A phenylalanine sits on the helical surface of our target, the cyanobacterial heterocyst frequency control protein PatD. With a methionine and a leucine, it forms an oily patch bordered by arginines and lysines.

The target sequence: MTDANNDPTAVELLTQFVELLTGVQHCAQAAQVDGRSLQQQFLQAQQLYQTQLLPTLMATPSAERLLSYQTEINRALRLLGMDVAFLQSAKNSLTLQKRQAQMQKQLQTLLEFCQGLQVAMDE

The starting minibinder, 67 residues long: SAEELIAEIKEVMKALPKKDRELVQIYINGFEELVEGGHPPGYVEFASQEFLNIVKDMVRVFRAANN

Modelled complex:
């Protein structure tokens, strides 16, 4: 039994999750923020996490060791959902800049947990 | 109402350490702007309730870690 492709299901799903989060980041920083597209991309990332990535991680032998990453990712995703809503409601450029900065900070935190999760899943 | 939920969040957050209170305050400011902006009242109230639940979870975690 060999894993020559270096491509277990959890690793692929985490890669997809990170790509979706990067898409959210680009959407939020565009010169003309499309609120519907931003929300749709966020929901795709949330759905991938909740319906695919999280169940796959819980089915692994190391699920308990990974639990703290899952807890932190879930909290960061819930807060990111609030950030998405706030960005859409910004009424002036100063408020918009402040909310973009907060969202980037939350996305940075989330991506760092994903990196730690990747390392913890691998040897 | 959204205003009542925001007031409850302000009360619950008092149990958090300073760094967490500062984070929660950022989101409180955002909700107050949504109320002023005239967003549908049901939407703002729903989001405020979810945020109150998040802040309560933060307090639970902090209290557990502090003992």
């Amino acid at each position: 039994m060999t894993d020559a492709n270096n491509d277990p299901t959890a690793v692929e799903l985490l890669t997809q999750f990170v790509e979706l989060l990067t898409g959210v980041q680009h959407c939020a920083q565009a010169a003309q923020v499309d609120g519907r597209s931003l929300q749709q991309q966020f929901l795709q990332a949330q759905q991938l996490y909740q319906t695919q990535l999280l169940p796959t991680l819980m089915a692994t032998p190391s699920a308990e060791r990974l639990l703290s990453y899952q807890t932190e990712i879930n909290r960061a995703l819930r807060l990111l959902g609030m950030d998405v809503a706030f960005l859409q409601s910004a009424k002036n450029s100063l408020t918009l800049q402040k909310r973009q900065a907060q969202m980037q900070k939350q996305l940075q935190t989330l991506l760092e947990f994903c990196q730690g999760l990747q390392v913890a899943m691998d040897e | 109402s959204a205003e009542e939920l925001i007031a409850e969040i302000k009360e619950v957050m008092k149990a958090l350490p300073k760094k967490d209170r500062e984070l929660v305050q950022i989101y409180i400011n955002g909700f107050e702007e949504l109320v002023e902006g005239g967003h549908p009242p049901g939407y703002v109230e729903f989001a405020s309730q979810e945020f109150l639940n998040i802040v309560k979870d933060m307090v639970r975690v902090f209290r557990a870690a502090n003992n």

Every structure and binding verdict here comes from prediction, not measurement. That phenylalanine is target F86, its companions are M82 and L79, and the binder lays its second and third helices across them. Each trial mutates the parent, meaning the best design so far.

## Trial 1: position 30

Binder G30, in helix 2, only grazes target F86 and R99. Does G to E at position 30 make a stronger binder than the parent?

No, the two are predicted to be equivalent, so the parent stays. E30 rests against target F86 and forms salt bridges with K98 and R99. The cost of partly burying a charge may offset these contacts.

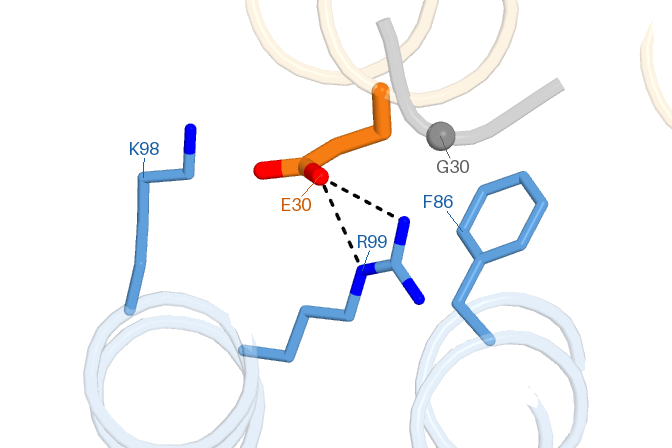
G to E at position 30, with the old side chain gray, the new one orange, and target F86, K98 and R99 blue. Only one of the repeated predictions is pictured each time, with dashes for its possible hydrogen bonds; only those that persist from model to model count as bonds in the text.

## Trial 2: positions 27 and 29

In helix 2, binder Y27 lies against target L79, M82, D83 and F86 and hydrogen-bonds to D83 and Q102, while binder N29 brushes target R99. Do Y to N at position 27 and N to E at position 29 together gain affinity?

No, predicted affinity falls sharply, and no reliable pose emerges. Losing the ring is the likely cause, though this pair cannot separate the mutations.

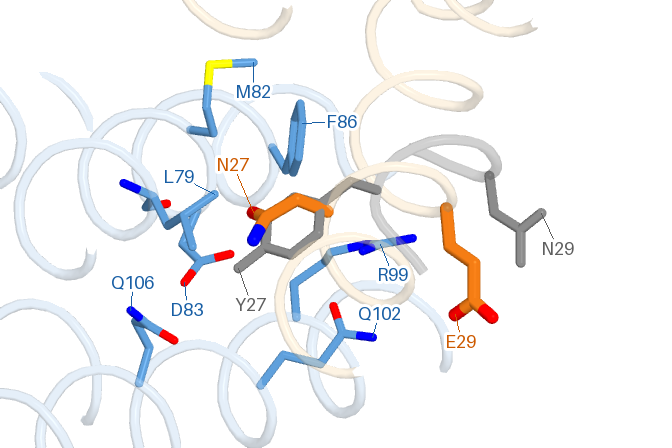
Y to N at position 27 and N to E at position 29, with target L79, M82, D83, F86, R99 and Q102.

## Trial 3: position 50

Binder E50, in helix 3, pairs with target R78 and leans on M82. How does binding shift, if at all, with E to W at position 50?

It shifts downward in the prediction, and the binder's placement becomes uncertain. The rigid, bulky ring may fit poorly here, so we cannot conclude that the salt bridge itself is needed.

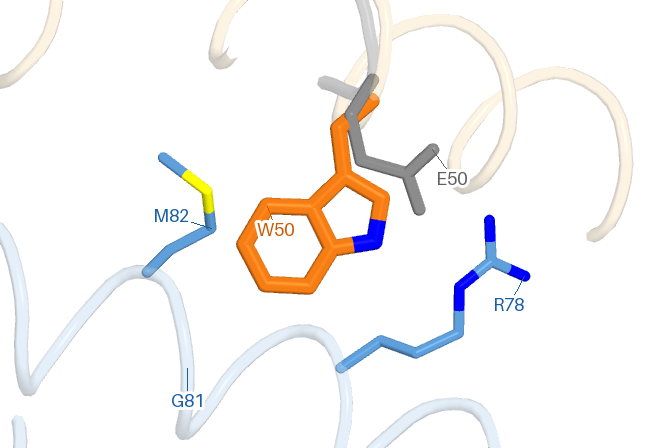
E to W at position 50, with target R78, G81 and M82.

## Trial 4: position 27

Say we make Y to T at position 27 alone, replacing the binder ring that spans the oily patch and bonds to target D83 and Q102. Gain, loss, or no real change?

A large predicted loss, with no dependable pose. Threonine keeps a hydroxyl but is probably too short to cover the patch or reach target D83.

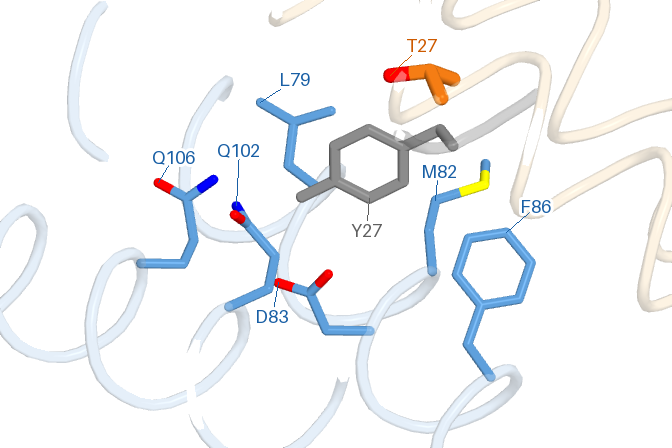
Y to T at position 27, overlaid on the parent's pose, with target L79, M82, D83, F86 and Q102.

## Trial 5: position 7

Binder A7, in helix 1, makes no lasting contact with the target. Is it fair to say that A to K at position 7 outperforms the parent?

No, predicted binding is on par. K7 also finds no steady partner, presumably because it lies outside the interface.

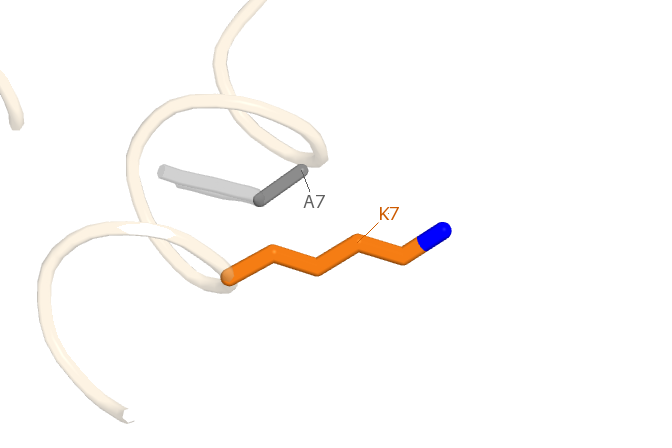
A to K at position 7, with no target residue near enough to draw.

## Trial 6: position 39

Binder H39, in a loop, rests on target S89. In the model, does H to N at position 39 tighten or loosen the complex?

Neither, the modelled complex holds about as well. N39 only skims target S89, which suggests that this contact contributes little.

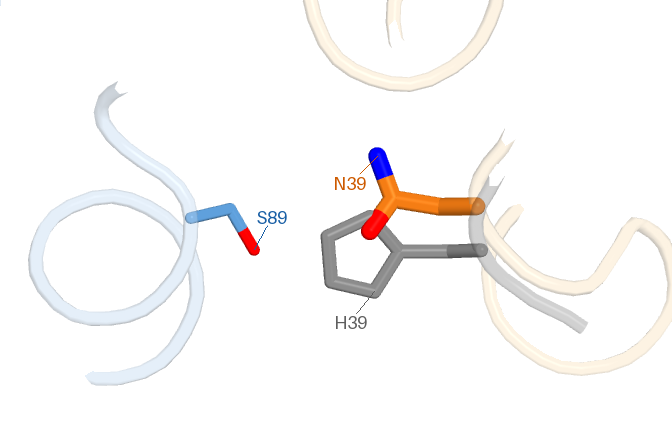
H to N at position 39, with target S89.

## Trial 7: positions 29 and 39

Binder N29 hardly reaches target R99, and binder H39 meets target S89. Do N to Y at position 29 and H to T at position 39 make a stronger binder?

No, the prediction is equivalent, and the starting design remains the parent. Neither new residue keeps a steady contact, so both positions appear peripheral.

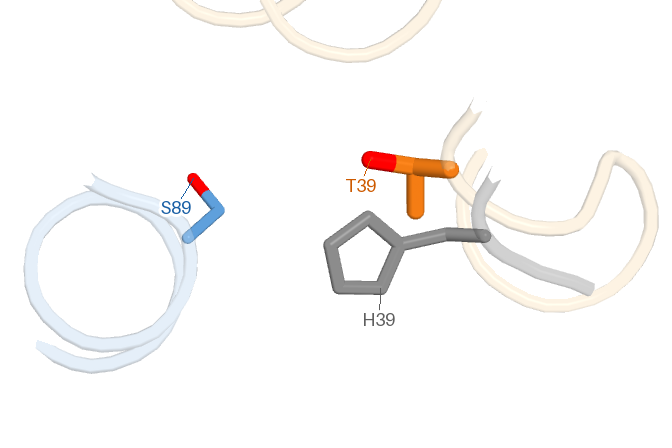
H to T at position 39, with target S89.

## Trial 8: position 37

Binder G37, late in helix 2, scarcely touches K91 in a target loop. Is G to E at position 37 a gain-of-affinity mutation?

Yes, predicted affinity improves, and this variant becomes the parent. E37 now lies against target K91. It plausibly adds surface and a complementary charge, although no salt bridge appears, and glutamate generally suits a helix better than glycine does.

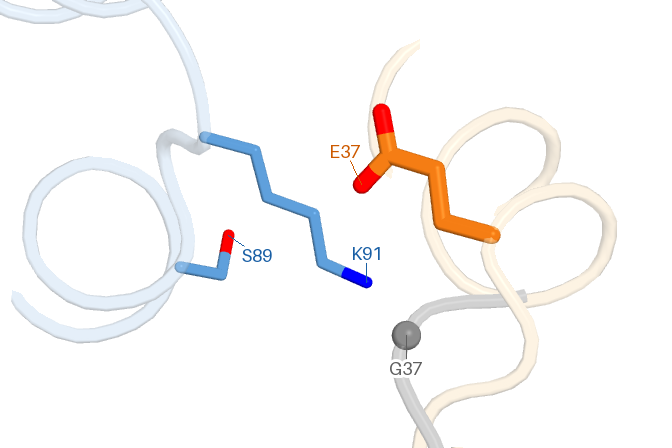
G to E at position 37, with target S89 and K91.

## Trial 9: positions 30 and 50

Binder G30 still grazes target F86 and R99, and binder E50 engages target R78 and M82. Which way, if any, does binding move with G to Y at position 30 plus E to R at position 50?

Predicted binding moves upward, and both mutations carry forward. Y30 settles against target F86, R99 and Q102, while R50 keeps target M82 but gives up the bridge to R78. Elsewhere, binder D20, H39 and V61 pick up target R75, K91 and T71 respectively, and binder Y27 loses its hydrogen bond to target Q102. A ring filling the space beside F86 is an attractive explanation, but neither mutation is tested alone.

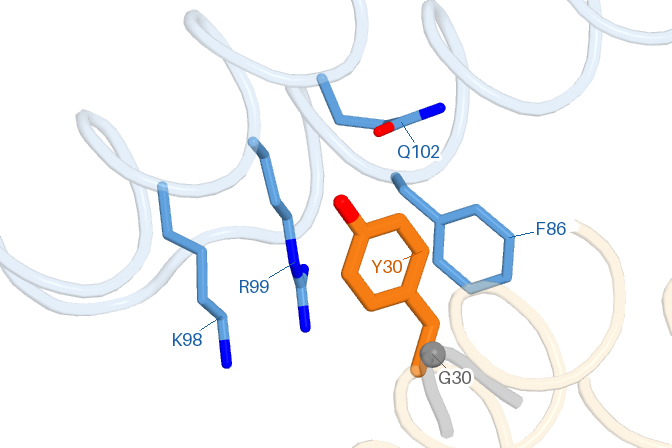
G to Y at position 30, with target F86, K98, R99 and Q102.

## Trial 10: positions 53 and 54

In helix 3, binder N53 brushes target R78, and binder I54 nestles against target R78, L79 and M82. Suppose we make N to E at position 53 and I to Q at position 54. Do we gain, lose, or stay level?

We lose heavily in the prediction, leaving no trustworthy pose. A polar amide probably cannot replace isoleucine on the oily patch, though E53 may share the blame.

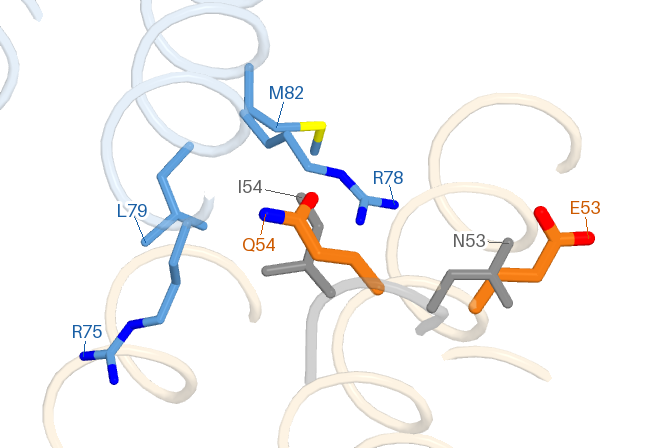
N to E at position 53 and I to Q at position 54, with target R75, R78, L79 and M82.

## Trial 11: positions 27 and 39

Binder Y27 still covers the patch and bonds to target D83, while binder H39 touches target K91. Would you say that Y to R at position 27 with H to Q at position 39 outperforms the parent?

It is predicted to underperform badly, with no settled pose. Earlier trials point toward position 27, where arginine could in principle pair with target D83 but would put a charge on nonpolar surface.

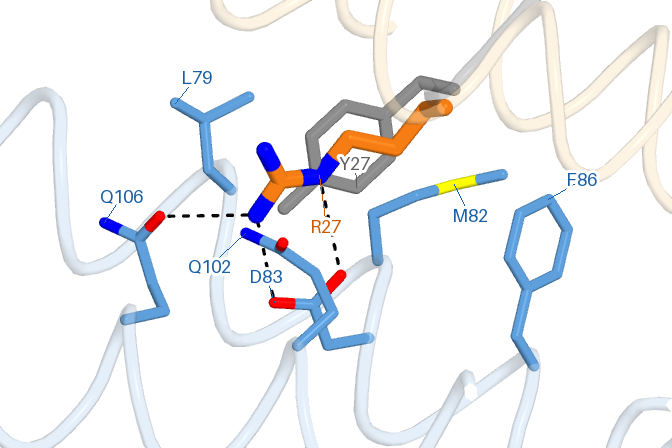
Y to R at position 27, with target L79, M82, D83 and F86.

## Trial 12: position 33

In the parent's helix 2, E33 forms salt bridges with target K98 and R99. Does E to W at position 33 tighten or loosen the modelled complex?

It loosens it greatly, and the new contacts cannot be read reliably. Tryptophan has no charge to offer those two basic residues, which probably explains the loss.

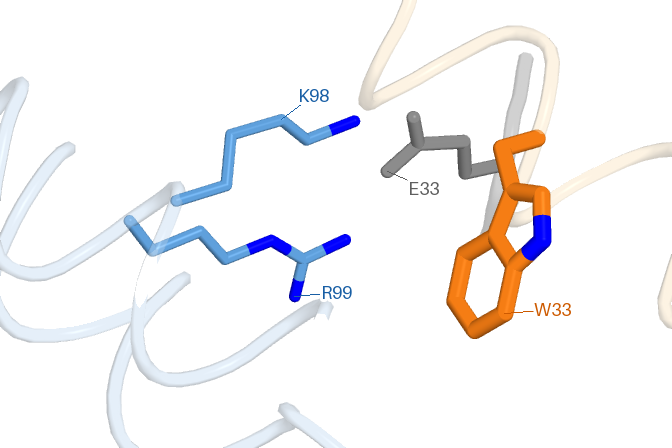
E to W at position 33, overlaid on the parent's pose, with target K98 and R99.

## Trial 13: position 33 again

Take the same binder glutamate, paired with target K98 and R99. Does E to Y at position 33 bind more strongly than the parent?

No, it is predicted to be far weaker, again without a convincing pose. A smaller ring with a hydroxyl also fails, which supports a need for negative charge, although both rings might simply be too bulky.

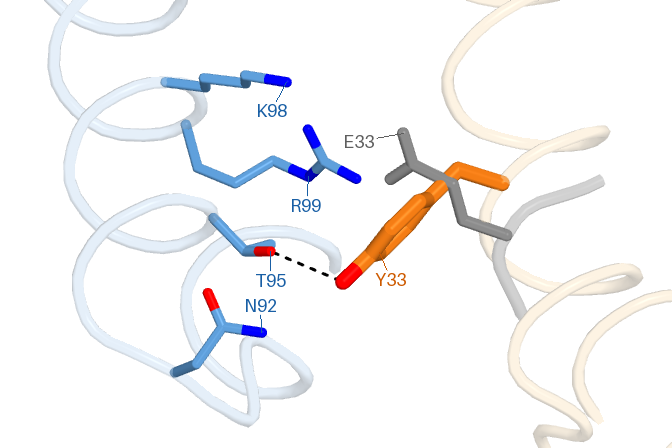
E to Y at position 33, with target N92, T95, K98 and R99.

## Trial 14: position 31

Binder F31, in helix 2, presses on target M82 and F86. Does F to L at position 31 raise affinity?

Yes, computed affinity improves, and L31 joins the parent. It keeps only the contact with target F86, so the contacts do not explain the gain. Perhaps the smaller side chain lets its neighbours settle more comfortably.

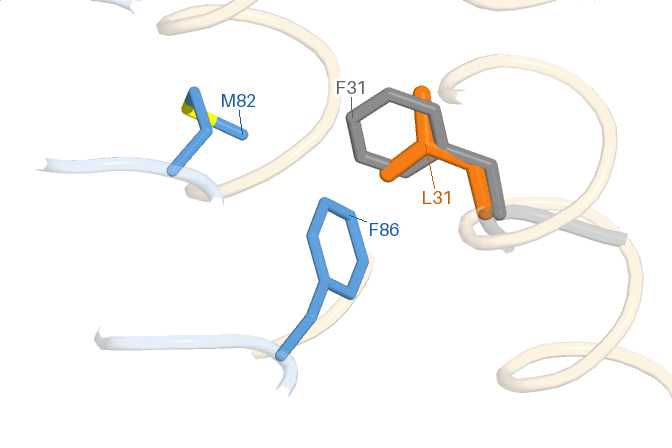
F to L at position 31, with target M82 and F86.

## Trial 15: position 47

Binder A47, in helix 3, only just reaches target M82. How does binding shift, if at all, with A to L at position 47?

It shifts upward in the model, and the mutation is kept. L47 fits against target M82 and A85, likely burying nonpolar surface that alanine leaves open.

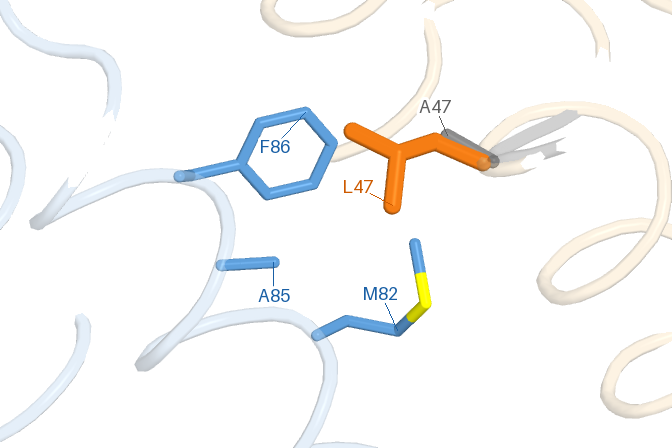
A to L at position 47, with target M82, A85 and F86.

## Trial 16: position 58

Binder M58, in helix 3, lies along target R75. Say we introduce M to D at position 58. Gain, loss, or no real change?

No real change is predicted, so M58 stays. D58 holds the contact and adds a salt bridge to target R75, but stripping water from the charges may cost as much as pairing them returns.

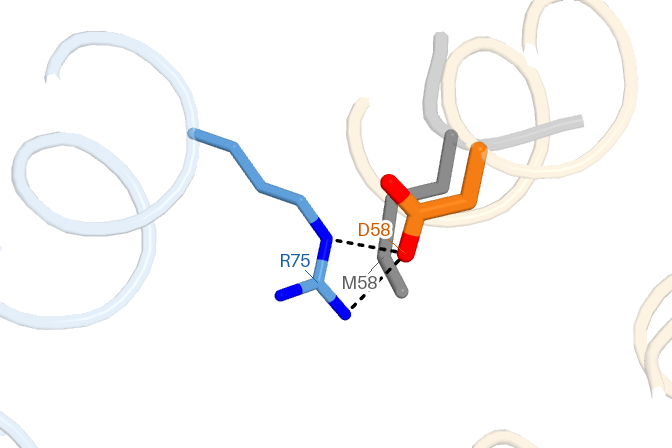
M to D at position 58, with target R75.

## What does PatD want?

The best design comes from trial 15 and is predicted to bind far better than the start, with a confidently modelled interface. Its new residues are Y30, L31, E37, L47 and R50.

Its sequence: SAEELIAEIKEVMKALPKKDRELVQIYINYLEELVEEGHPPGYVEFLSQRFLNIVKDMVRVFRAANN

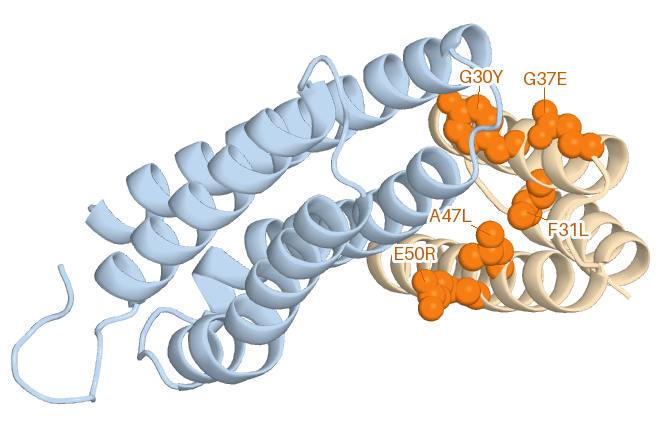
The final complex, with the target pale blue, the binder pale orange, and side chains that differ from the start as orange spheres.

The predictions favor a close nonpolar cover over target L79, M82, A85 and F86. On the binder, that means tyrosine at 27, which also hydrogen-bonds to target D83, and leucines at 31 and 47, with L34, F51 and I54 completing the surface. Binder Y30 and R50 are favored as a pair.

Around the basic rim, the predictions favor acids in particular places: binder E33 against target K98 and R99, and binder E37, which in the final model makes a backbone hydrogen bond with target K91. Extra salt bridges from binder positions 30 and 58 bring no clear benefit, and positions 7, 29 and 39 appear tolerant.

What should we avoid? The predictions argue against short polar or charged residues at binder position 27, aromatic rings at 33, tryptophan at 50 and, less certainly, a polar side chain at 54.